# Nanobody mutants against an HNH endonuclease

Target, an HNH endonuclease: MAKDWAEWFYQSQAWKNTRAAYIVHAGGYCERCRREVERGKRSLADMKPIKIVHHKIYLTPENINDPTVSLSFDNLEGVCEEHHNREHKAGKGKRYRFDERGQPVPL

Starting nanobody, numbered sequentially along the chain: EVQLLESGGGLVQPGGSLRLSCAASGRSISGMAMAWFRQAPGKERELVSEILISGATLYADSVKGRFTISRDNSKNTLYLQMNSLKPEDTAVYYCNAPGLASNQPVYYWGQGTLVTVSS

A model of the two together, with the target as the first chain:
Amino acid sequence: MAKDWAEWFYQSQAWKNTRAAYIVHAGGYCERCRREVERGKRSLADMKPIKIVHHKIYLTPENINDPTVSLSFDNLEGVCEEHHNREHKAGKGKRYRFDERGQPVPL
Amino acid sequence: EVQLLESGGGLVQPGGSLRLSCAASGRSISGMAMAWFRQAPGKERELVSEILISGATLYADSVKGRFTISRDNSKNTLYLQMNSLKPEDTAVYYCNAPGLASNQPVYYWGQGTLVTVSS
């Protein structure tokens, strides 16, 4: 879900215009599906349209006002709902904890 | 806005070849990713081949090695060279490109051209 400090950005016309232009620039179809097709893991017939455009370098309160980070095509990726859901599940819970020495150990 | 018009379909025997054309108007194709889809009777429309703005190409496994997507920017035309045709390739073939309409992403489609592969 969007953070309160970022909501103004995702509602902005600049973002909406950038997102729409990026979807066309990327060819309309999920960029991760394409990589799976290139790797032989997905049939081209199973290409899915872009549903979410997200930032490769995550936005922060400090960089959101820098359009070379927040609006640059180089920092964007278009993904389908399937790949978006995979990424959110993988990133939601920690797969490890830190012990009293600060070392990562599996949960 | 872009208009797409396919041509070059027809009846051909197994093993034969056809070249499909997709003439674009209203916009230059040099800045567009484009694709060929096909729809066989009773089946859903499926992506056959894609060419990206970079020139990178992708193919469905069922056509890889037999079909070649290309474009000629001077003629504003996308092509699909189809060799070693099989009865399974029988379908209406559609040209496709994404674009913007009223600042919203949309997909533009041609009307299609029929390819029939039969003895």
């Amino acid at each position: 879900m969007a953070k309160d400090w970022a909501e103004w950005f995702y509602q902005s016309q600049a973002w909406k215009n950038t997102r729409a232009a990026y979807i066309v620039h990327a060819g309309g179809y999920c960029e991760r599906c394409r990589r799976e097709v290139e790797r032989g893991k997905r049939s081209l017939a199973d290409m899915k349209p872009i549903k979410i455009v997200h930032h490769k370098i995550y936005l922060t309160p400090e960089n959101i006002n820098d359009p070379t980070v927040s609006l640059s095509f180089d920092n964007l990726e278009g993904v389908c709902e399937e790949h978006h859901n995979r990424e959110h599940k993988a990133g939601k819970g920690k797969r490890y904890r830190f012990d009293e020495r600060g070392q990562p150990v599996p949960l | 806005e872009v208009q797409l018009l396919e041509s070059g379909g027809g009846l051909v025997q197994p093993g034969g070849s056809l070249r499909l054309s997709c003439a674009a108007s209203g916009r230059s194709i040099s800045g567009m990713a484009m694709a060929w889809f096909r729809q066989a009777p009773g089946k859903e429309r499926e992506l056959v081949s894609e060419i990206l703005i970079s020139g990178a190409t992708l193919y469905a496994d069922s056509v890889k090695g037999r079909f070649t997507i290309s474009r000629d920017n001077s003629k504003n035309t996308l092509y699909l060279q189809m060799n070693s045709l099989k009865p399974e390739d029988t379908a209406v073939y559609y040209c496709n490109a994404p674009g913007l309409a009223s600042n919203q992403p949309v997909y533009y489609w041609g009307q299609g051209t029929l390819v029939t592969v039969s003895s």

All structures and outcomes here are computed predictions about the interface, not measurements.

## L58P/Y107F

Q: How does the nanobody fare with L58P in CDR2 and Y107F in CDR3?

A: It underperforms badly in silico and cannot be placed reliably. In the parent, L58 lies against target R34, E38 and L44, while Y107 rests on target G28 and Y29 and hydrogen-bonds to the G28 backbone. Proline could distort the strand and phenylalanine lacks the hydroxyl, but their effects cannot be separated.

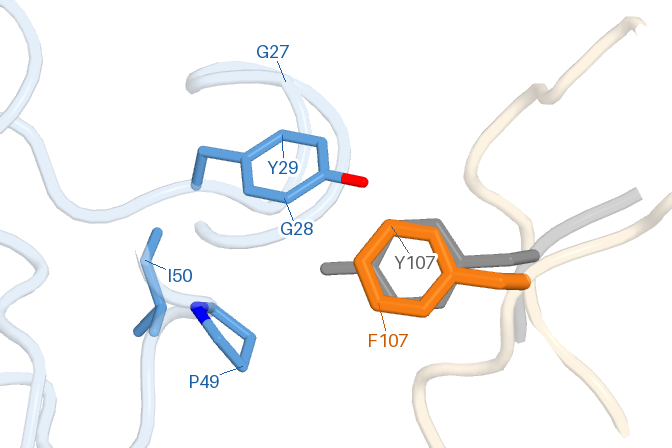
Y107F near target G27, G28, Y29, P49 and I50, with the old side chain gray, the new one orange and target residues blue. In every panel, a dashed line is a polar contact in that particular model; the text counts only contacts that most of the models share.

## N103G

Q: What does N103G do in CDR3?

A: This mutant outperforms the parent in silico and replaces it. N103 only grazes target N17 and A20, and glycine keeps just the brush with A20. Removing the side chain may relieve crowding or let the loop turn more easily.

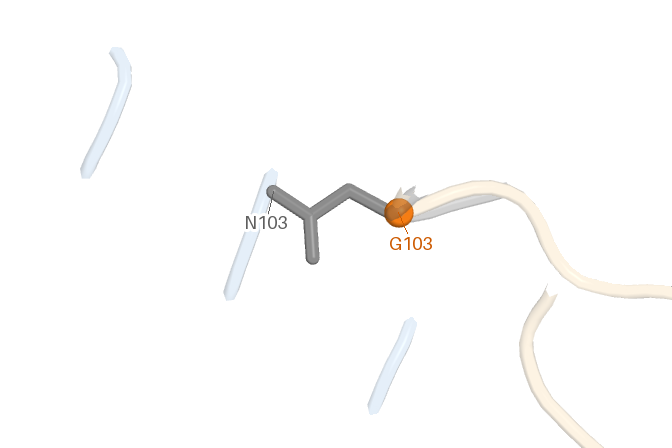
N103G, with the old binder laid onto the new pose and no target residue close enough to draw.

## Q104E

Q: And Q104E, next along the loop?

A: It roughly matches the parent in silico and is not kept. Neither side chain has a lasting target contact. Binder F37 and Y107 lose contacts with the target's C-terminal stretch, apparently at little cost.

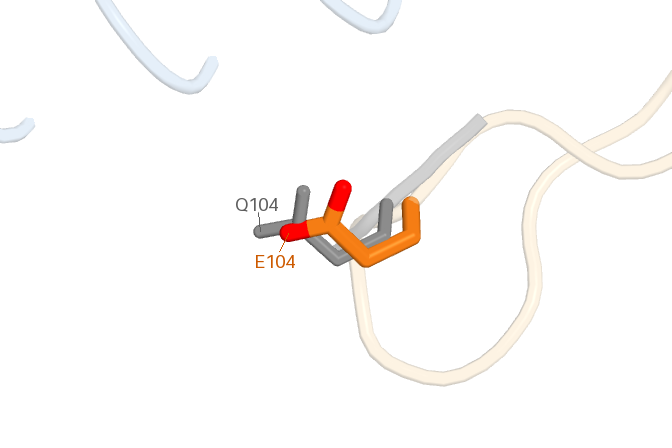
Q104E, with no target residue close enough to draw.

## G99P

Q: What follows from G99P in CDR3?

A: The mutant underperforms severely in silico. G99 lightly touches target V24, and with proline no dependable pose emerges. The loop may need glycine's small size or backbone freedom here.

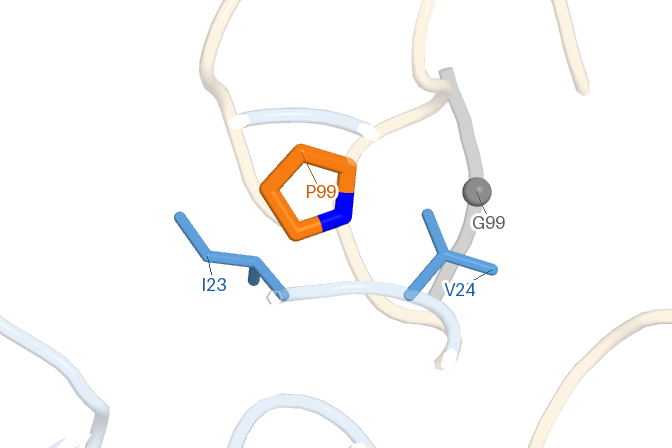
G99P beside target I23 and V24.

## L58R

Q: How does L58R compare in CDR2?

A: It underperforms by a wide margin in silico, leaving the complex uncertain. Leucine fits against target L44 and the carbon stems of R34 and E38. Arginine probably disrupts this nonpolar packing and brings positive charge close to R34.

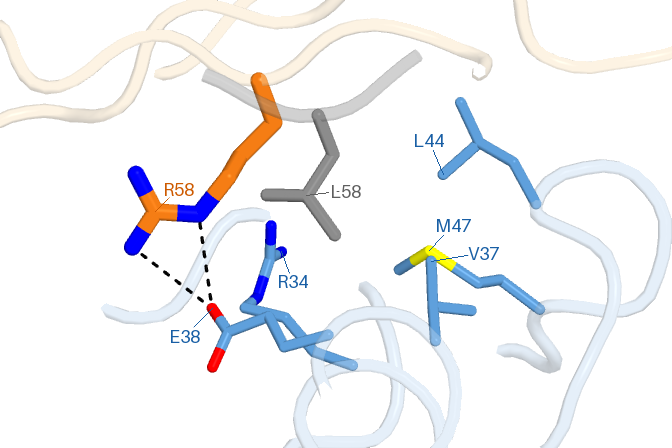
L58R among target R34, V37, E38, L44 and M47.

## G31T/Q104E

Q: What if G31T in CDR1 accompanies Q104E?

A: Together they outperform the parent in silico, and both are carried forward. Neither position holds a steady target contact before or after. Binder Y107 gains a hydrogen bond to the target's G27 backbone, while framework F37 and L47 shed some packing. Since Q104E alone was neutral, G31T or the pairing likely helps indirectly, perhaps through loop shape.

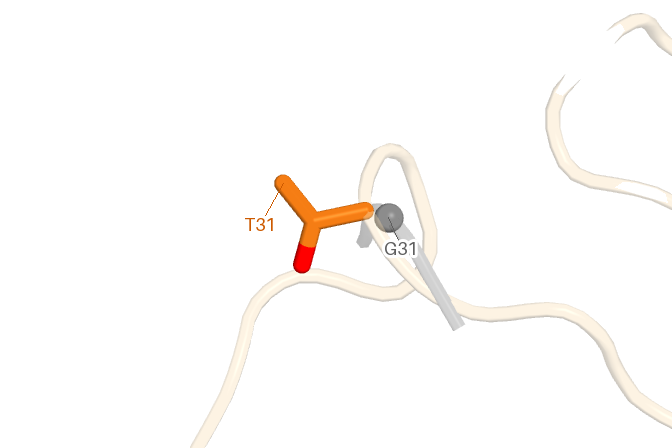
G31T, with no target residue close enough to draw.

## Y107R

Q: Where does Y107R in CDR3 leave the design?

A: Far behind: it underperforms in silico and yields no trustworthy pose. The parent's Y107 hydrogen-bonds to the backbone of target G27. Arginine can also donate hydrogen bonds, but in this parent the flexible, charged chain seems a poor stand-in for the ring.

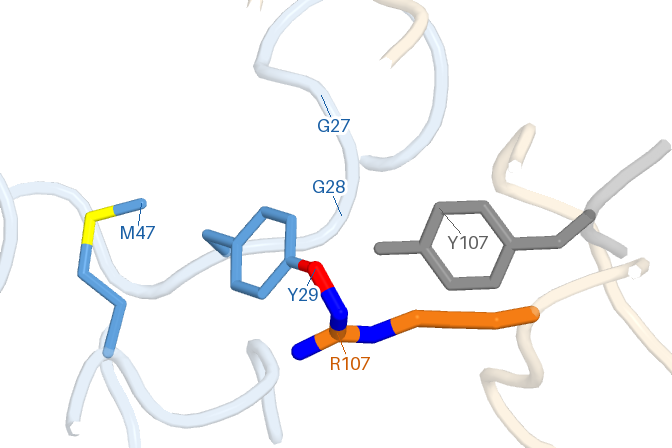
Y107R near target G27, G28, Y29 and M47.

## P105F

Q: What is the effect of P105F in CDR3?

A: The mutant underperforms sharply in silico. P105 sits on helical target residues A20 and I23, whereas phenylalanine leaves A20 and reaches I23, V24 and G28. Binder Y107 loses its hydrogen bond and L58 loses target V37, suggesting that the larger ring shifts the fit.

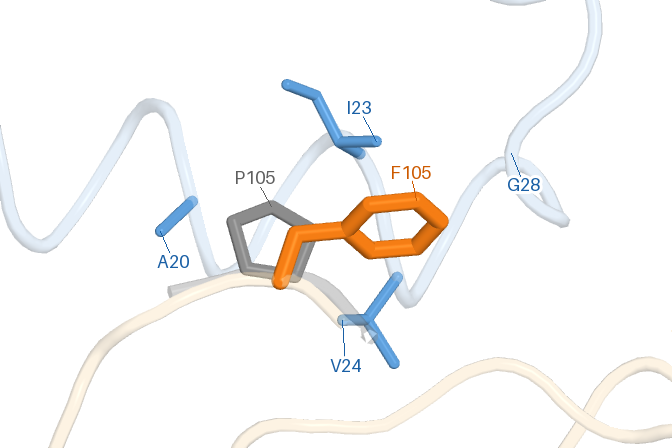
P105F against target A20, I23, V24 and G28.

## R27S/E50T

Q: How do R27S in CDR1 and E50T in CDR2 fare together?

A: In silico, the pair greatly underperforms the parent. Binder R27 only skims target V24, but E50 forms a salt bridge with target R34. Neither replacement holds a contact, though binder Y107 gains a hydrogen bond to the target's G28 backbone. The lost charge pair is the likelier cause, but neither change is tested alone.

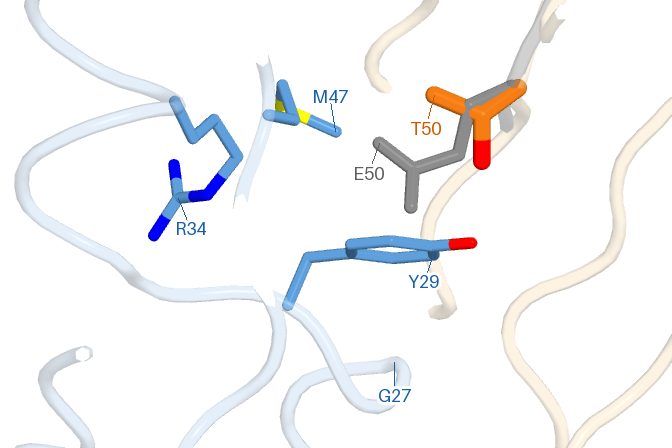
E50T near target G27, Y29, R34 and M47.

## I53Y

Q: What happens with I53Y in CDR2?

A: It underperforms the parent in silico. Both side chains lie against target H25. Elsewhere, binder L47 regains target M47, and Y107 moves its hydrogen bond from target G27 to G28. The bulkier ring may nudge the binder, though the contacts do not clearly explain the decline.

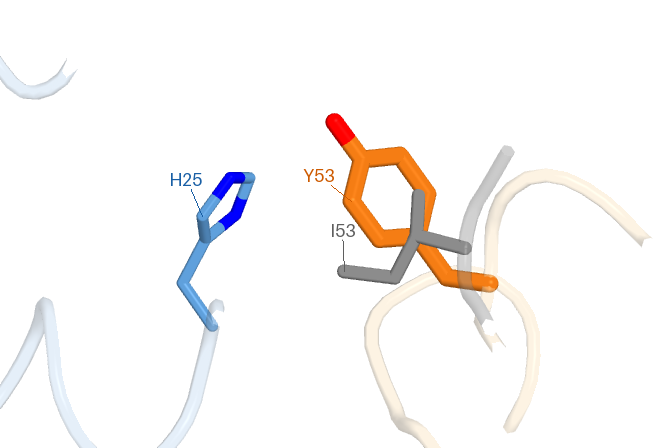
I53Y beside target H25.

## G103T

Q: How does G103T in CDR3 turn out?

A: This mutant underperforms heavily in silico. Glycine just brushes target A20, while threonine also grazes Q13, K16 and N17. Binder I53 loses target H25 and P98 loses V24, while framework packing grows and Y107 switches its bond to target G28. Like the earlier asparagine, threonine may crowd the helix or restrict the turn.

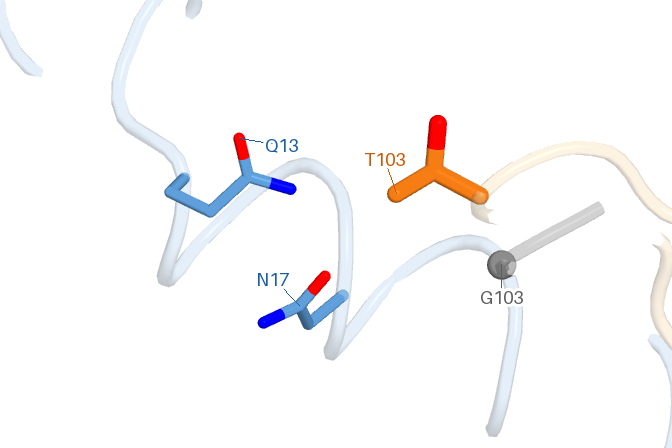
G103T near target Q13 and N17.

## Y107L

Q: What comes of Y107L in CDR3?

A: Leucine underperforms tyrosine by a long way in silico. It cannot hydrogen-bond through its side chain to target G27 and finds no stable contact, while binder L58 loses target V37. Hydrophobicity alone appears insufficient here.

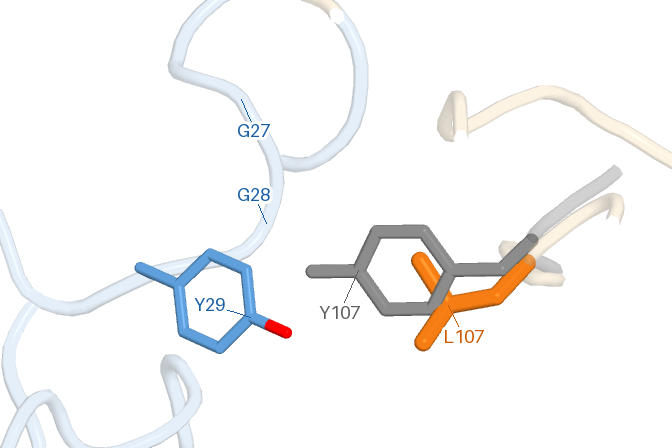
Y107L near target G27, G28 and Y29.

## P98L

Q: What does P98L do near the start of CDR3?

A: It outperforms the parent in silico and takes its place. Leucine keeps proline's packing on target V24 and G27. Binder L100 gains target A21, L47 gains Y29, and I53 moves from H25 to V24, although Y107 loses its hydrogen bond. A longer side chain and freer backbone may seat the binder more snugly around V24.

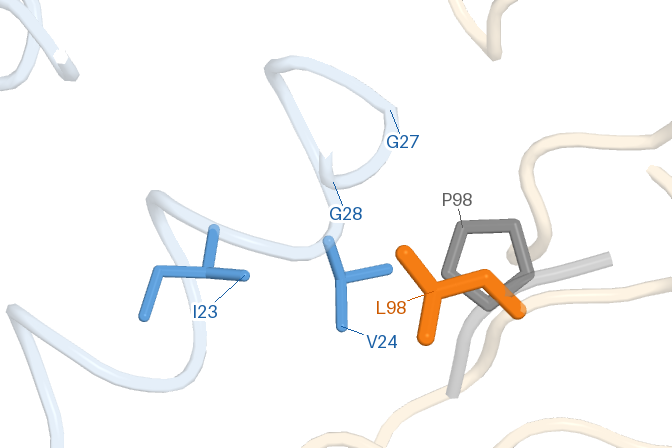
P98L among target I23, V24, G27 and G28.

## Y107R with L98 in place

Q: How does Y107R fare in this parent?

A: The two are about level in silico, so tyrosine stays. Y107 now only skims target G27 and G28, while arginine hydrogen-bonds to the G27 backbone and binder L52 gains target A26. The same change was costly earlier, which suggests that P98L makes the interface less reliant on tyrosine.

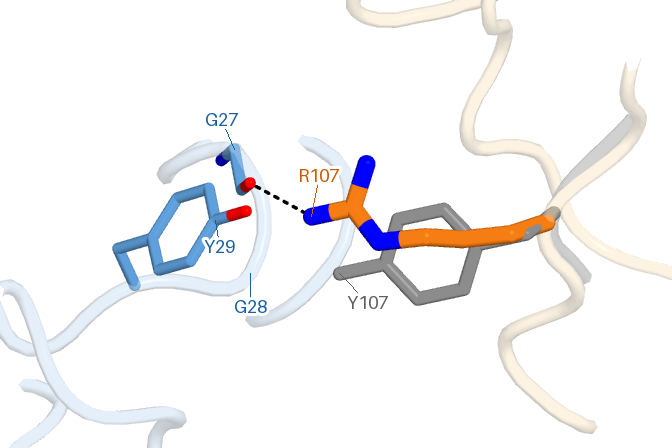
Y107R beside target G27, G28 and Y29.

## G99D/P105R

Q: What about G99D and P105R together in CDR3?

A: The mutant underperforms drastically in silico, with no credible pose. In the parent, G99 grazes target V24 and P105 rests on A20 and I23. Both changes bring charge to a nonpolar helix face, and either could be responsible.

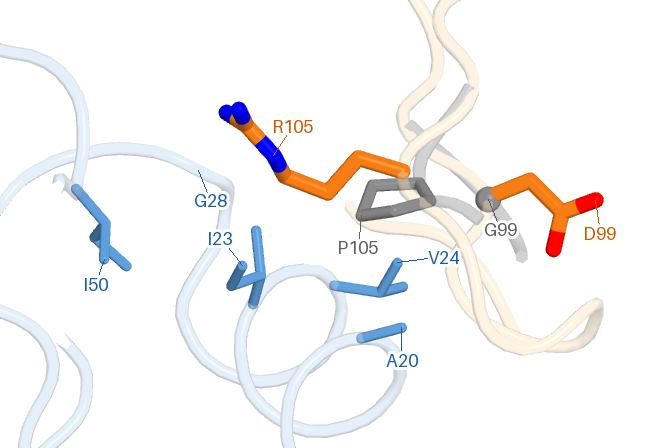
P105R and G99D, laid onto the earlier design's pose, near target A20, I23, V24, G28 and I50.

## G99D

Q: And G99D by itself?

A: It too underperforms severely in silico, and its placement is unresolved. Aspartate alone therefore suffices for the loss, leaving the effect of P105R unknown. As with proline, there may be no room beside target V24, or the backbone may require glycine.

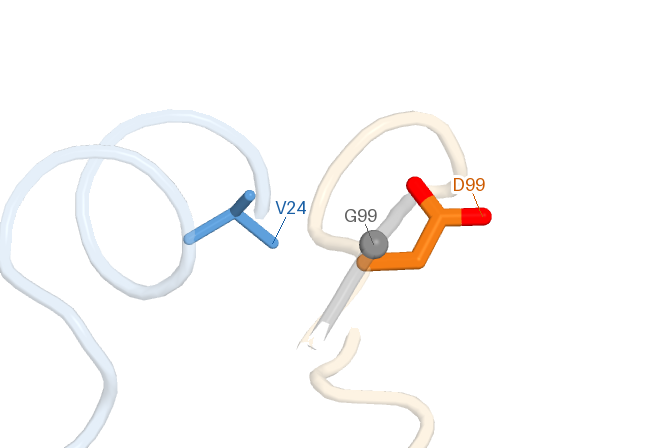
G99D, laid onto the earlier design's pose, beside target V24.

## L52R/G99Q

Q: What results from L52R in CDR2 with G99Q in CDR3?

A: In silico this pair underperforms by a large margin, giving no reliable complex. L52 lies along target R34, which could repel another arginine. Glutamine replaces the glycine beside target V24, where other substitutions were also costly. Blame cannot be assigned to either alone.

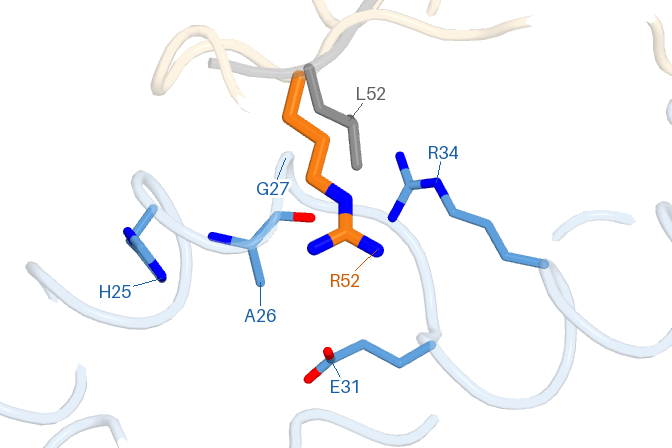
L52R near target H25, A26, G27, E31 and R34.

## S102N

Q: How does S102N compare in CDR3?

A: It performs much like the parent in silico and is not adopted. Neither serine nor asparagine consistently touches the target, so this polar swap probably leaves the interface undisturbed.

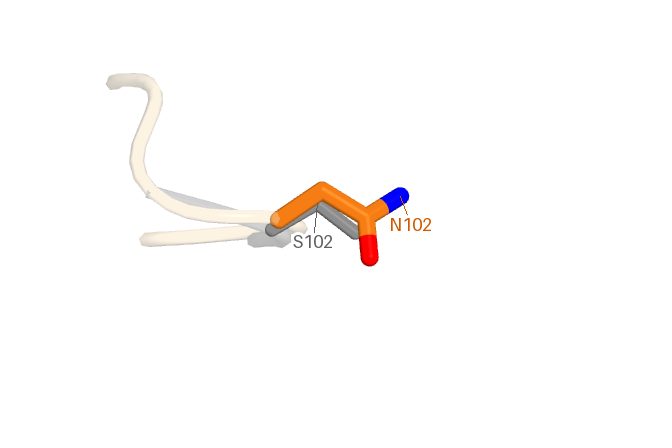
S102N, with no target residue close enough to draw.

## I53D

Q: What does I53D do in CDR2?

A: The mutant strongly underperforms in silico. Isoleucine packs against target V24, whereas aspartate contacts H25 and hydrogen-bonds to it. The new bond apparently cannot repay the lost nonpolar packing and the cost of partly burying a charge.

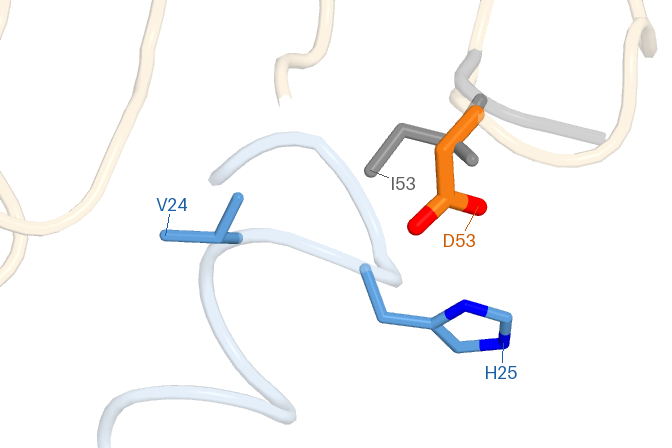
I53D beside target V24 and H25.

## The resulting design

The best design carries G31T/P98L/N103G/Q104E. It far outperforms the starting nanobody in silico, and its interface is predicted with confidence.

Final sequence: EVQLLESGGGLVQPGGSLRLSCAASGRSISTMAMAWFRQAPGKERELVSEILISGATLYADSVKGRFTISRDNSKNTLYLQMNSLKPEDTAVYYCNALGLASGEPVYYWGQGTLVTVSS

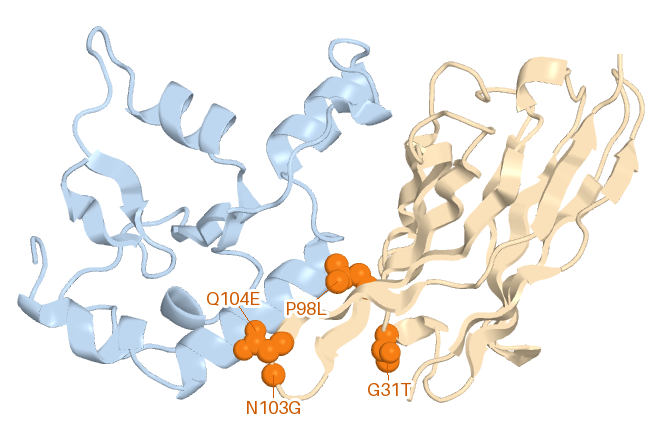
The whole final complex, with the target pale blue, the binder pale orange and side chains that differ from the start as orange spheres.

## What this target wants

The predictions favor nonpolar side chains of moderate size on the target helix around V24. Binder L98 covers target V24 and G27, L100 covers A20, A21 and V24, P105 rests on A20 and I23, and I53 meets V24. Aromatic rings at binder positions 53 and 105 are disfavored, as is aspartate at 53.

On the neighboring patch, the models favor leucine at binder position 58, against target R34, V37, E38, L44 and M47. Framework L47 and A60 add packing on target L44, with L47 also reaching Y29. Target R34 pairs with binder E50 and lies against L52, so an acid flanked by leucines looks suitable, although positions 50 and 52 were changed only alongside others. Avoid arginine at 58.

Within CDR3, the predictions favor glycine at 99 and 103, probably for clearance or loop shape. Position 107 depends on context: tyrosine is preferred with P98, while arginine does about as well with L98. Positions 102 and 104 lie off the modelled interface and tolerate the polar swaps tried.